The target was a FadR family transcriptional regulator from Eubacteriales.

Target sequence: MEKRLSERIATEILEMITLKHQFSPGDKLPNENDFCMALGVSRTTLRAAIQSLVDQNILEVKRGLGTFVSEQMGNRTLNLLTGISYSEMRIKDLYEVRLIIEPYSAYYAVQRASNEEIQKIKEYERIIEEKLELGEDCVEVNRLFHNAIAAATHNALISNLISTISGEIVGKFQDFGVEQKVHKHTVSDHRMLMEYFQDGDADGARMAMQLHILHSINDYGKIDE

Starting nanobody, numbered sequentially rather than by an antibody scheme: DVQLVESGGGSVQAGGSLRLSCAASGKLLSDSSLGWFRQAPGKEREGVAAGRRNGDYTYYADSVKGRFTVSLDNAENTVYLQMNSLKPEDTALYYCAAIELPPASSSIGAIKAYWGQGTQVTVSS

All structures and outcomes described here were computed, and none was measured in an experiment.

The first mutant carried Ile111→Val + Ala113→Tyr in the nanobody's CDR3. Ile111 had rested against target Asp34, while Ala113 had made no lasting contact. The pair was computed to be favorable and became the reference, the best design so far and the basis for further edits. Val111 touched target Pro30 as well as Asp34, and Tyr113 lay against Asp34 and hydrogen-bonded to it. Elsewhere, binder Asp31 gained a salt bridge to target Lys20, although three hydrogen bonds disappeared. Tyrosine's reach and hydroxyl plausibly suited the carboxylate, but neither edit was tested alone.

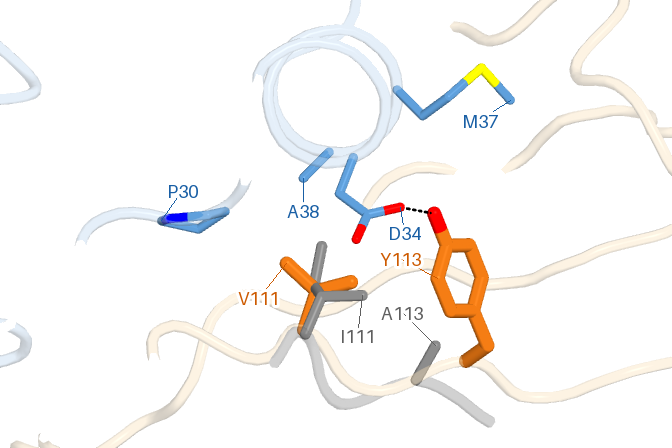
Ile111→Val + Ala113→Tyr near target Pro30, Asp34, Met37 and Ala38, with old side chains in gray, new ones in orange and target residues in blue. Here and below, any dashes link polar atoms that lie close in one sampled model; the text goes by what most predictions agree on, which may be fewer bonds.

Ile99→Phe + Pro103→Asp altered two CDR3 residues, of which Ile99 had contacted target Ala38 and Pro103 had only grazed Gln22. This mutant ranked far lower, and the reference was retained. The prediction yielded no reliable binding geometry. The aromatic ring may have crowded the target helix, or the loss of proline may have loosened the binder's loop.

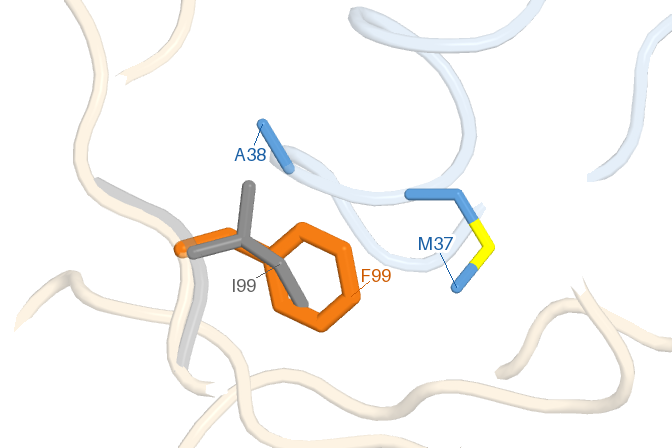
Ile99→Phe, overlaid on the earlier design's pose, with target Met37 and Ala38.

In Tyr59→Ile + Leu101→Pro, both original residues had broad contacts: CDR2 Tyr59 with target Cys36, Met37, Gly40 and Val41, and CDR3 Leu101 with Met16, Phe35 and Ala38. The combination was expected to reduce affinity sharply and was dropped. It could not be placed on the target with confidence. Isoleucine lacks tyrosine's flat face, and proline shortens the side chain while constraining the backbone, so either could have been responsible.

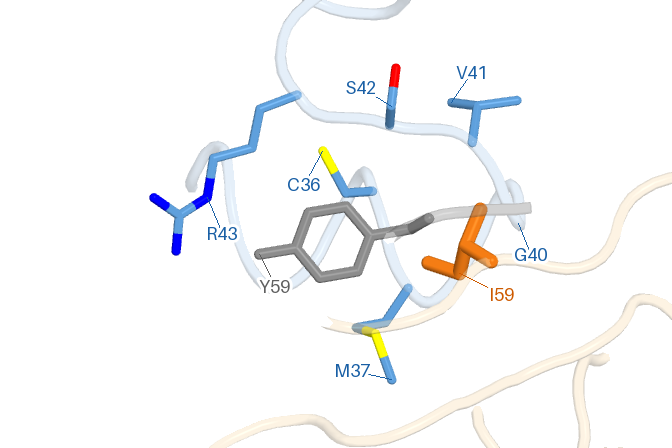
Tyr59→Ile beside target Cys36, Met37 and Gly40 to Arg43.

The single edit Arg52→Tyr replaced a CDR2 residue that formed a salt bridge with target Glu12 and leaned on Leu39. It underperformed the reference in silico and was not kept. Tyr52 preserved the Leu39 contact but lost the salt bridge, suggesting that positive charge mattered here beyond bulk alone.

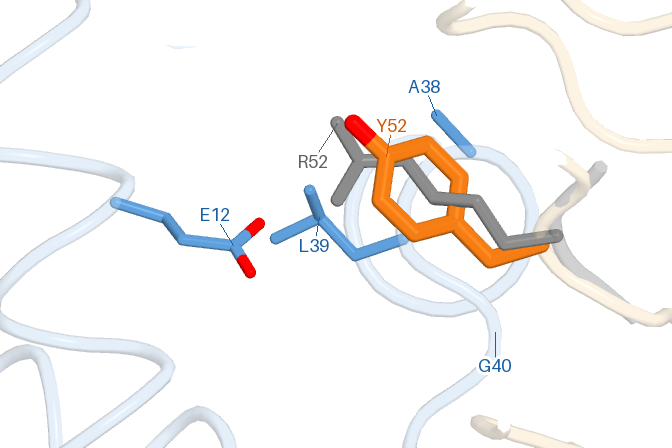
Arg52→Tyr with target Glu12, Ala38, Leu39 and Gly40, the old binder overlaid on the new pose.

Ser106→Val + Ser107→Asp changed adjacent CDR3 serines. The backbone of Ser106 had hydrogen-bonded to target Asp27, and Ser107 had brushed Asp27 and Lys28. The result was computed to be unfavorable, leaving the reference in place. Neither new residue held a persistent contact, and binder Ser105 lost its hydrogen bond to target Ser24. A carboxylate introduced near Asp27 may have been repelled, though the valine could also have disturbed the loop.

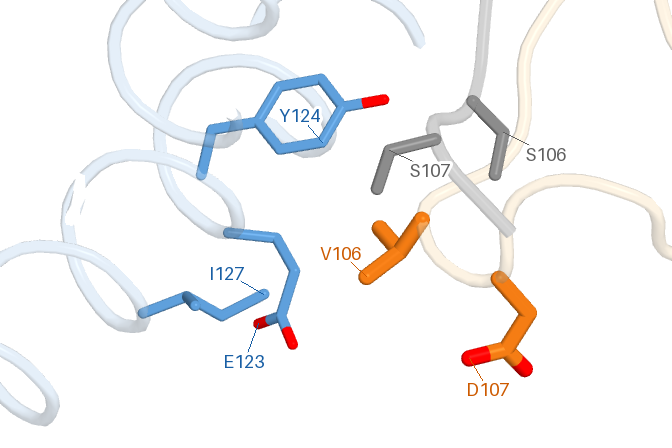
Ser106→Val + Ser107→Asp with target Glu123, Tyr124 and Ile127, the old binder overlaid on the new pose.

The next mutant combined Ser33→Ala + Gly55→Lys. In CDR1, Ser33 had touched target Ala38 and hydrogen-bonded to its backbone; in CDR2, Gly55 had no regular partner. These edits were expected to enhance affinity, and both entered the reference. Ala33 still met Ala38, Lys55 formed a salt bridge with target Glu12, and binder Asp56 gained another with target Arg8. Better charge pairing along this helix was a plausible explanation, although the alanine's share was not isolated.

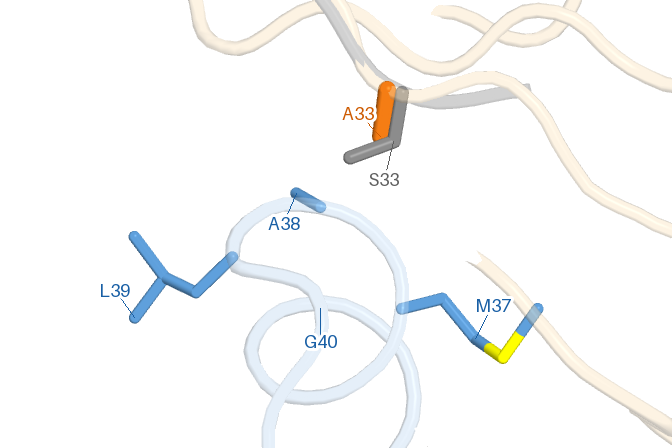
Ser33→Ala beside target Met37, Ala38, Leu39 and Gly40.

Ala33→Ser + Tyr113→Ile restored the serine facing target Ala38 and removed the tyrosine bonded to Asp34. The mutant ranked about level with the reference, which was kept. Ser33 hydrogen-bonded to the backbone of target Met37 and Ala38, whereas Ile113 made no stable contact, and the bridge from binder Asp56 to target Arg8 lapsed. Gains and losses may have cancelled, or each may have mattered little.

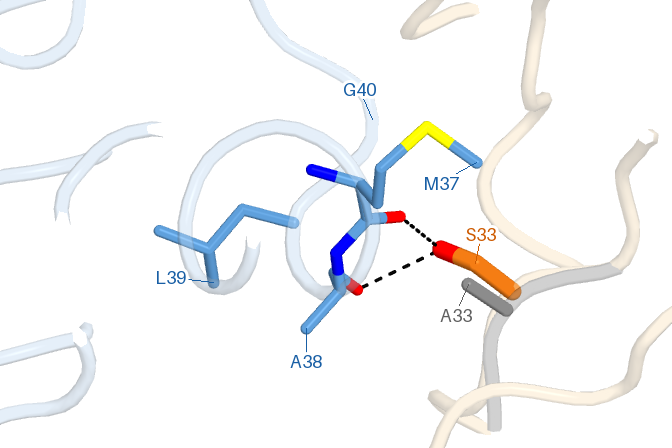
Ala33→Ser beside target Met37, Ala38, Leu39 and Gly40.

Ser107→Gly removed a CDR3 side chain that had only skimmed target Asp27 and Lys28. This mutant outperformed the reference in silico and replaced it. Gly107 made a backbone-to-backbone hydrogen bond with Lys28, while binder Ala104 reached target Asn160 and binder Ile108 reached Leu144 and Asn147. Despite two hydrogen bonds lost at binder Ser105, glycine's small size and flexibility probably let the loop settle more closely against the target.

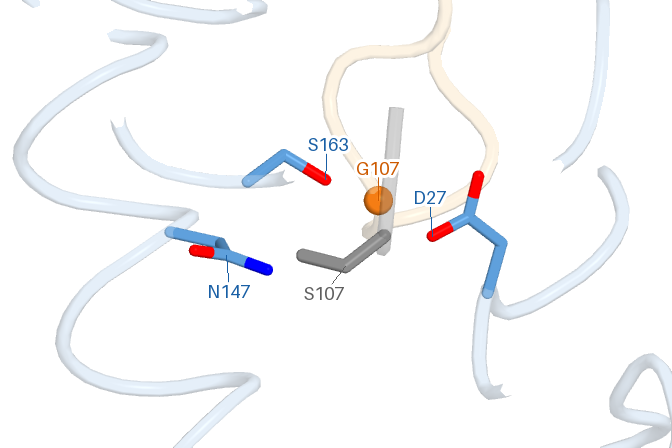
Ser107→Gly with target Asp27, Asn147 and Ser163, the old binder overlaid on the new pose.

Ile108→Trp enlarged the neighboring CDR3 residue, which sat against target Leu144, Asn147 and Ala148. It ranked lower and was set aside. Trp108 retained Ala148 but otherwise lay against Lys120, Tyr124 and Ala151, and binder Ala104 lost target Asn160. The indole was probably too large for the isoleucine's niche.

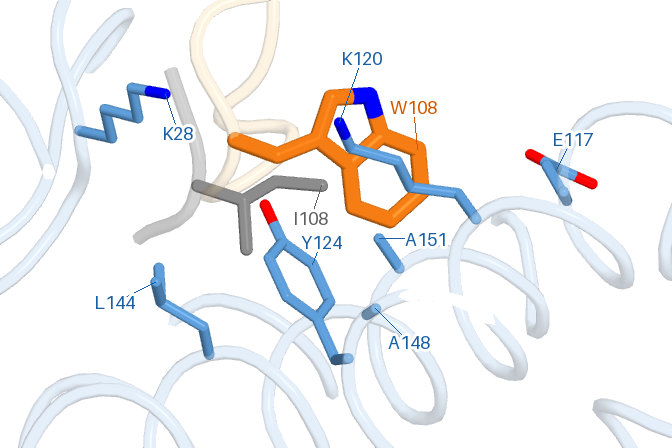
Ile108→Trp among target Lys120, Tyr124, Leu144, Ala148 and Ala151.

Ser105→Ala + Ser106→Thr again concerned CDR3. Ser105 had touched target Phe23 and hydrogen-bonded to Asp27 and, through its backbone, to Gln22 and Asn160; Ser106 had lightly met Asn147, Ser159 and Ser163. The pair was computed to be roughly neutral and was not adopted. Ala105 kept only the Phe23 and Asn160 interactions, and Thr106 remained marginal, implying that the hydroxyl at 105 was dispensable.

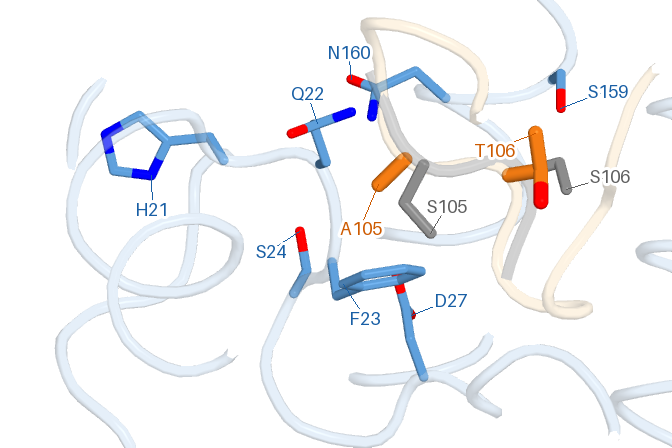
Ser105→Ala + Ser106→Thr near target His21 to Ser24, Asp27, Ser159 and Asn160.

Gly107→Val + Tyr113→His replaced the glycine bonded to the backbone of target Lys28 and the tyrosine bonded to Asp34. The mutant underperformed by a wide margin in silico and was discarded. Both hydrogen bonds vanished, the new residues made only glancing contacts, and binder Ile108 lost target Leu144. A branched side chain at 107 likely obstructed the close approach that glycine allowed, though histidine may have added to the loss.

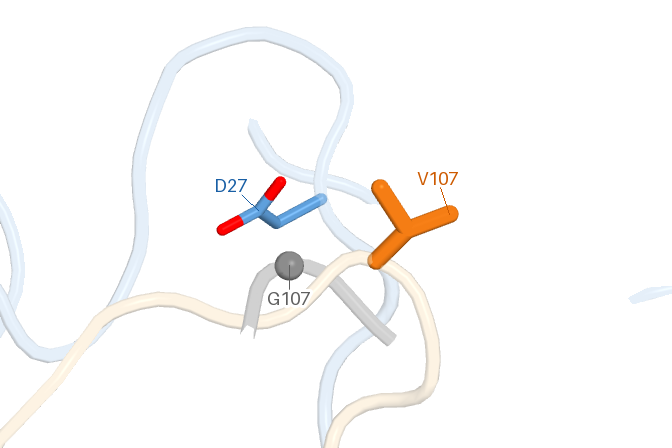
Gly107→Val with target Asp27, the old binder overlaid on the new pose.

Ser105→Pro revisited the serine that touched target Phe23 and bonded to Gln22, Asp27 and Asn160. Predicted affinity was essentially unchanged, and so was the reference. Pro105 made none of those hydrogen bonds but lay along the target loop from His21 to Ser24. As with alanine, a compact side chain against Phe23 appeared sufficient.

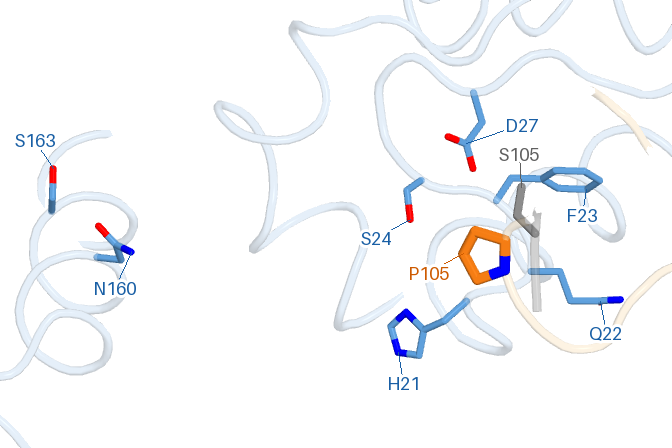
Ser105→Pro beside target His21 to Ser24, Asp27 and Asn160.

Asp56→Gly + Leu101→Met removed the CDR2 partner of target Arg8 and exchanged the CDR3 leucine that contacted Met16, Phe35 and Ala38. This mutant ranked alongside the reference without displacing it. Gly56 had no steady partner, while Met101 kept Phe35 and shifted toward Phe23 and Pro30. The Arg8 bridge thus seemed nonessential, and a flexible hydrophobic chain could apparently stand in for leucine.

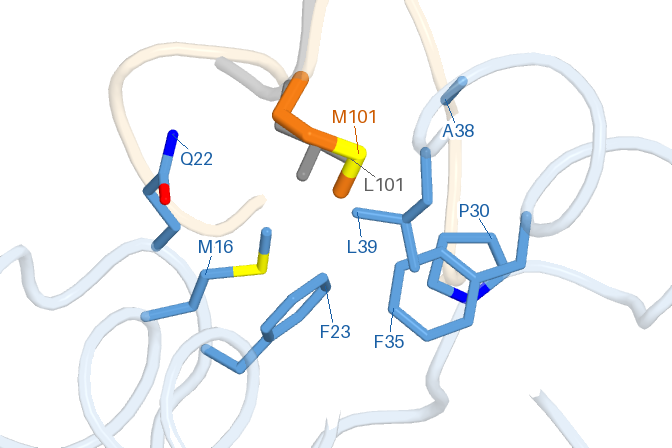
Leu101→Met among target Met16, Phe23, Pro30, Phe35 and Ala38.

Lys55→Arg + Tyr113→Ile changed the binder residues paired with target Glu12 and Asp34, respectively. The combination was computed to be unfavorable and was not carried forward. Arg55 maintained the salt bridge, but Ile113 again failed to engage the target. Losing the Asp34 bond could have contributed; since Ile113 had been tolerated alongside Ser33, however, the contacts did not settle the cause.

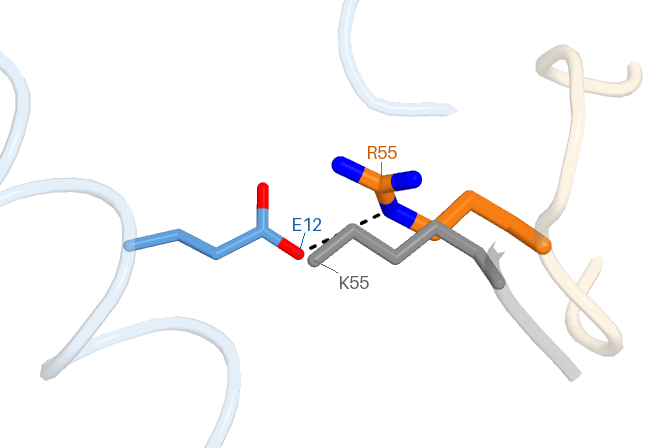
Lys55→Arg with target Glu12.

Ile99→Lys + Tyr113→Phe put a charge on the CDR3 residue facing target Ala38 and removed the hydroxyl bonded to Asp34. A large reduction in affinity was predicted, and the reference stood. The binder shifted: Lys99 still touched Ala38, Phe113 moved to Met37 and Ala38, and the salt bridges from binder Lys55 and Asp56 were lost. A charge beside a nonpolar patch and the missing hydroxyl were both plausible causes.

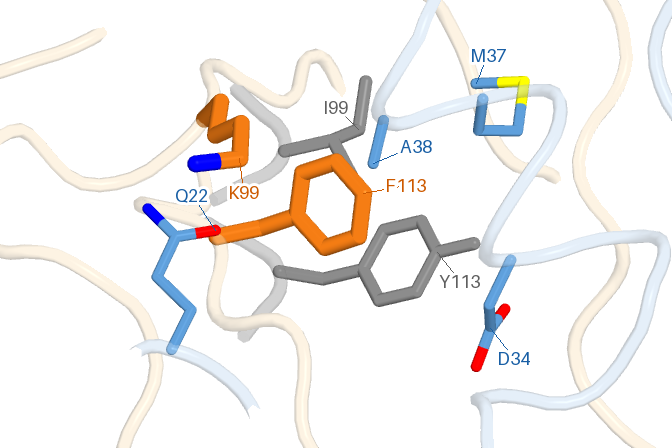
Ile99→Lys + Tyr113→Phe near target Gln22, Asp34, Met37 and Ala38.

The best design overall was therefore the Ser107→Gly mutant, carrying Ser33→Ala + Gly55→Lys + Ser107→Gly + Ile111→Val + Ala113→Tyr. It ranked far higher than the starting nanobody, with a moderately confident predicted interface.

Final sequence: DVQLVESGGGSVQAGGSLRLSCAASGKLLSDSALGWFRQAPGKEREGVAAGRRNKDYTYYADSVKGRFTVSLDNAENTVYLQMNSLKPEDTALYYCAAIELPPASSGIGAVKYYWGQGTQVTVSS

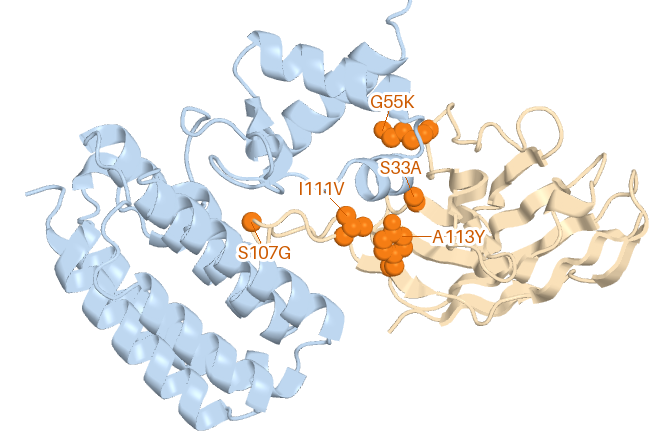
The final complex, with the target in pale blue, the binder in pale orange and side chains that differ from the start as orange spheres.

The predictions favored a binder that offered positive charge to target Glu12, from Arg52 and Lys55, and covered the surface from Phe35 to Val41 with Tyr59, Ile99 and a leucine or methionine at 101. In CDR3, they favored glycine at 107 for backbone pairing with target Lys28, and isoleucine over tryptophan at 108 against Leu144 and Ala148. Tyrosine at 113 suited target Asp34, with Val111 alongside, although its contribution was never isolated. Binder positions 33, 56 and 105 appeared more tolerant of small residues. The predictions argued against losing the charge at 52 or adding bulk at 108 and, on the weaker evidence of paired edits, against acidic or branched residues at 107, aromatic or charged residues at 99, isoleucine at 59 and proline at 101.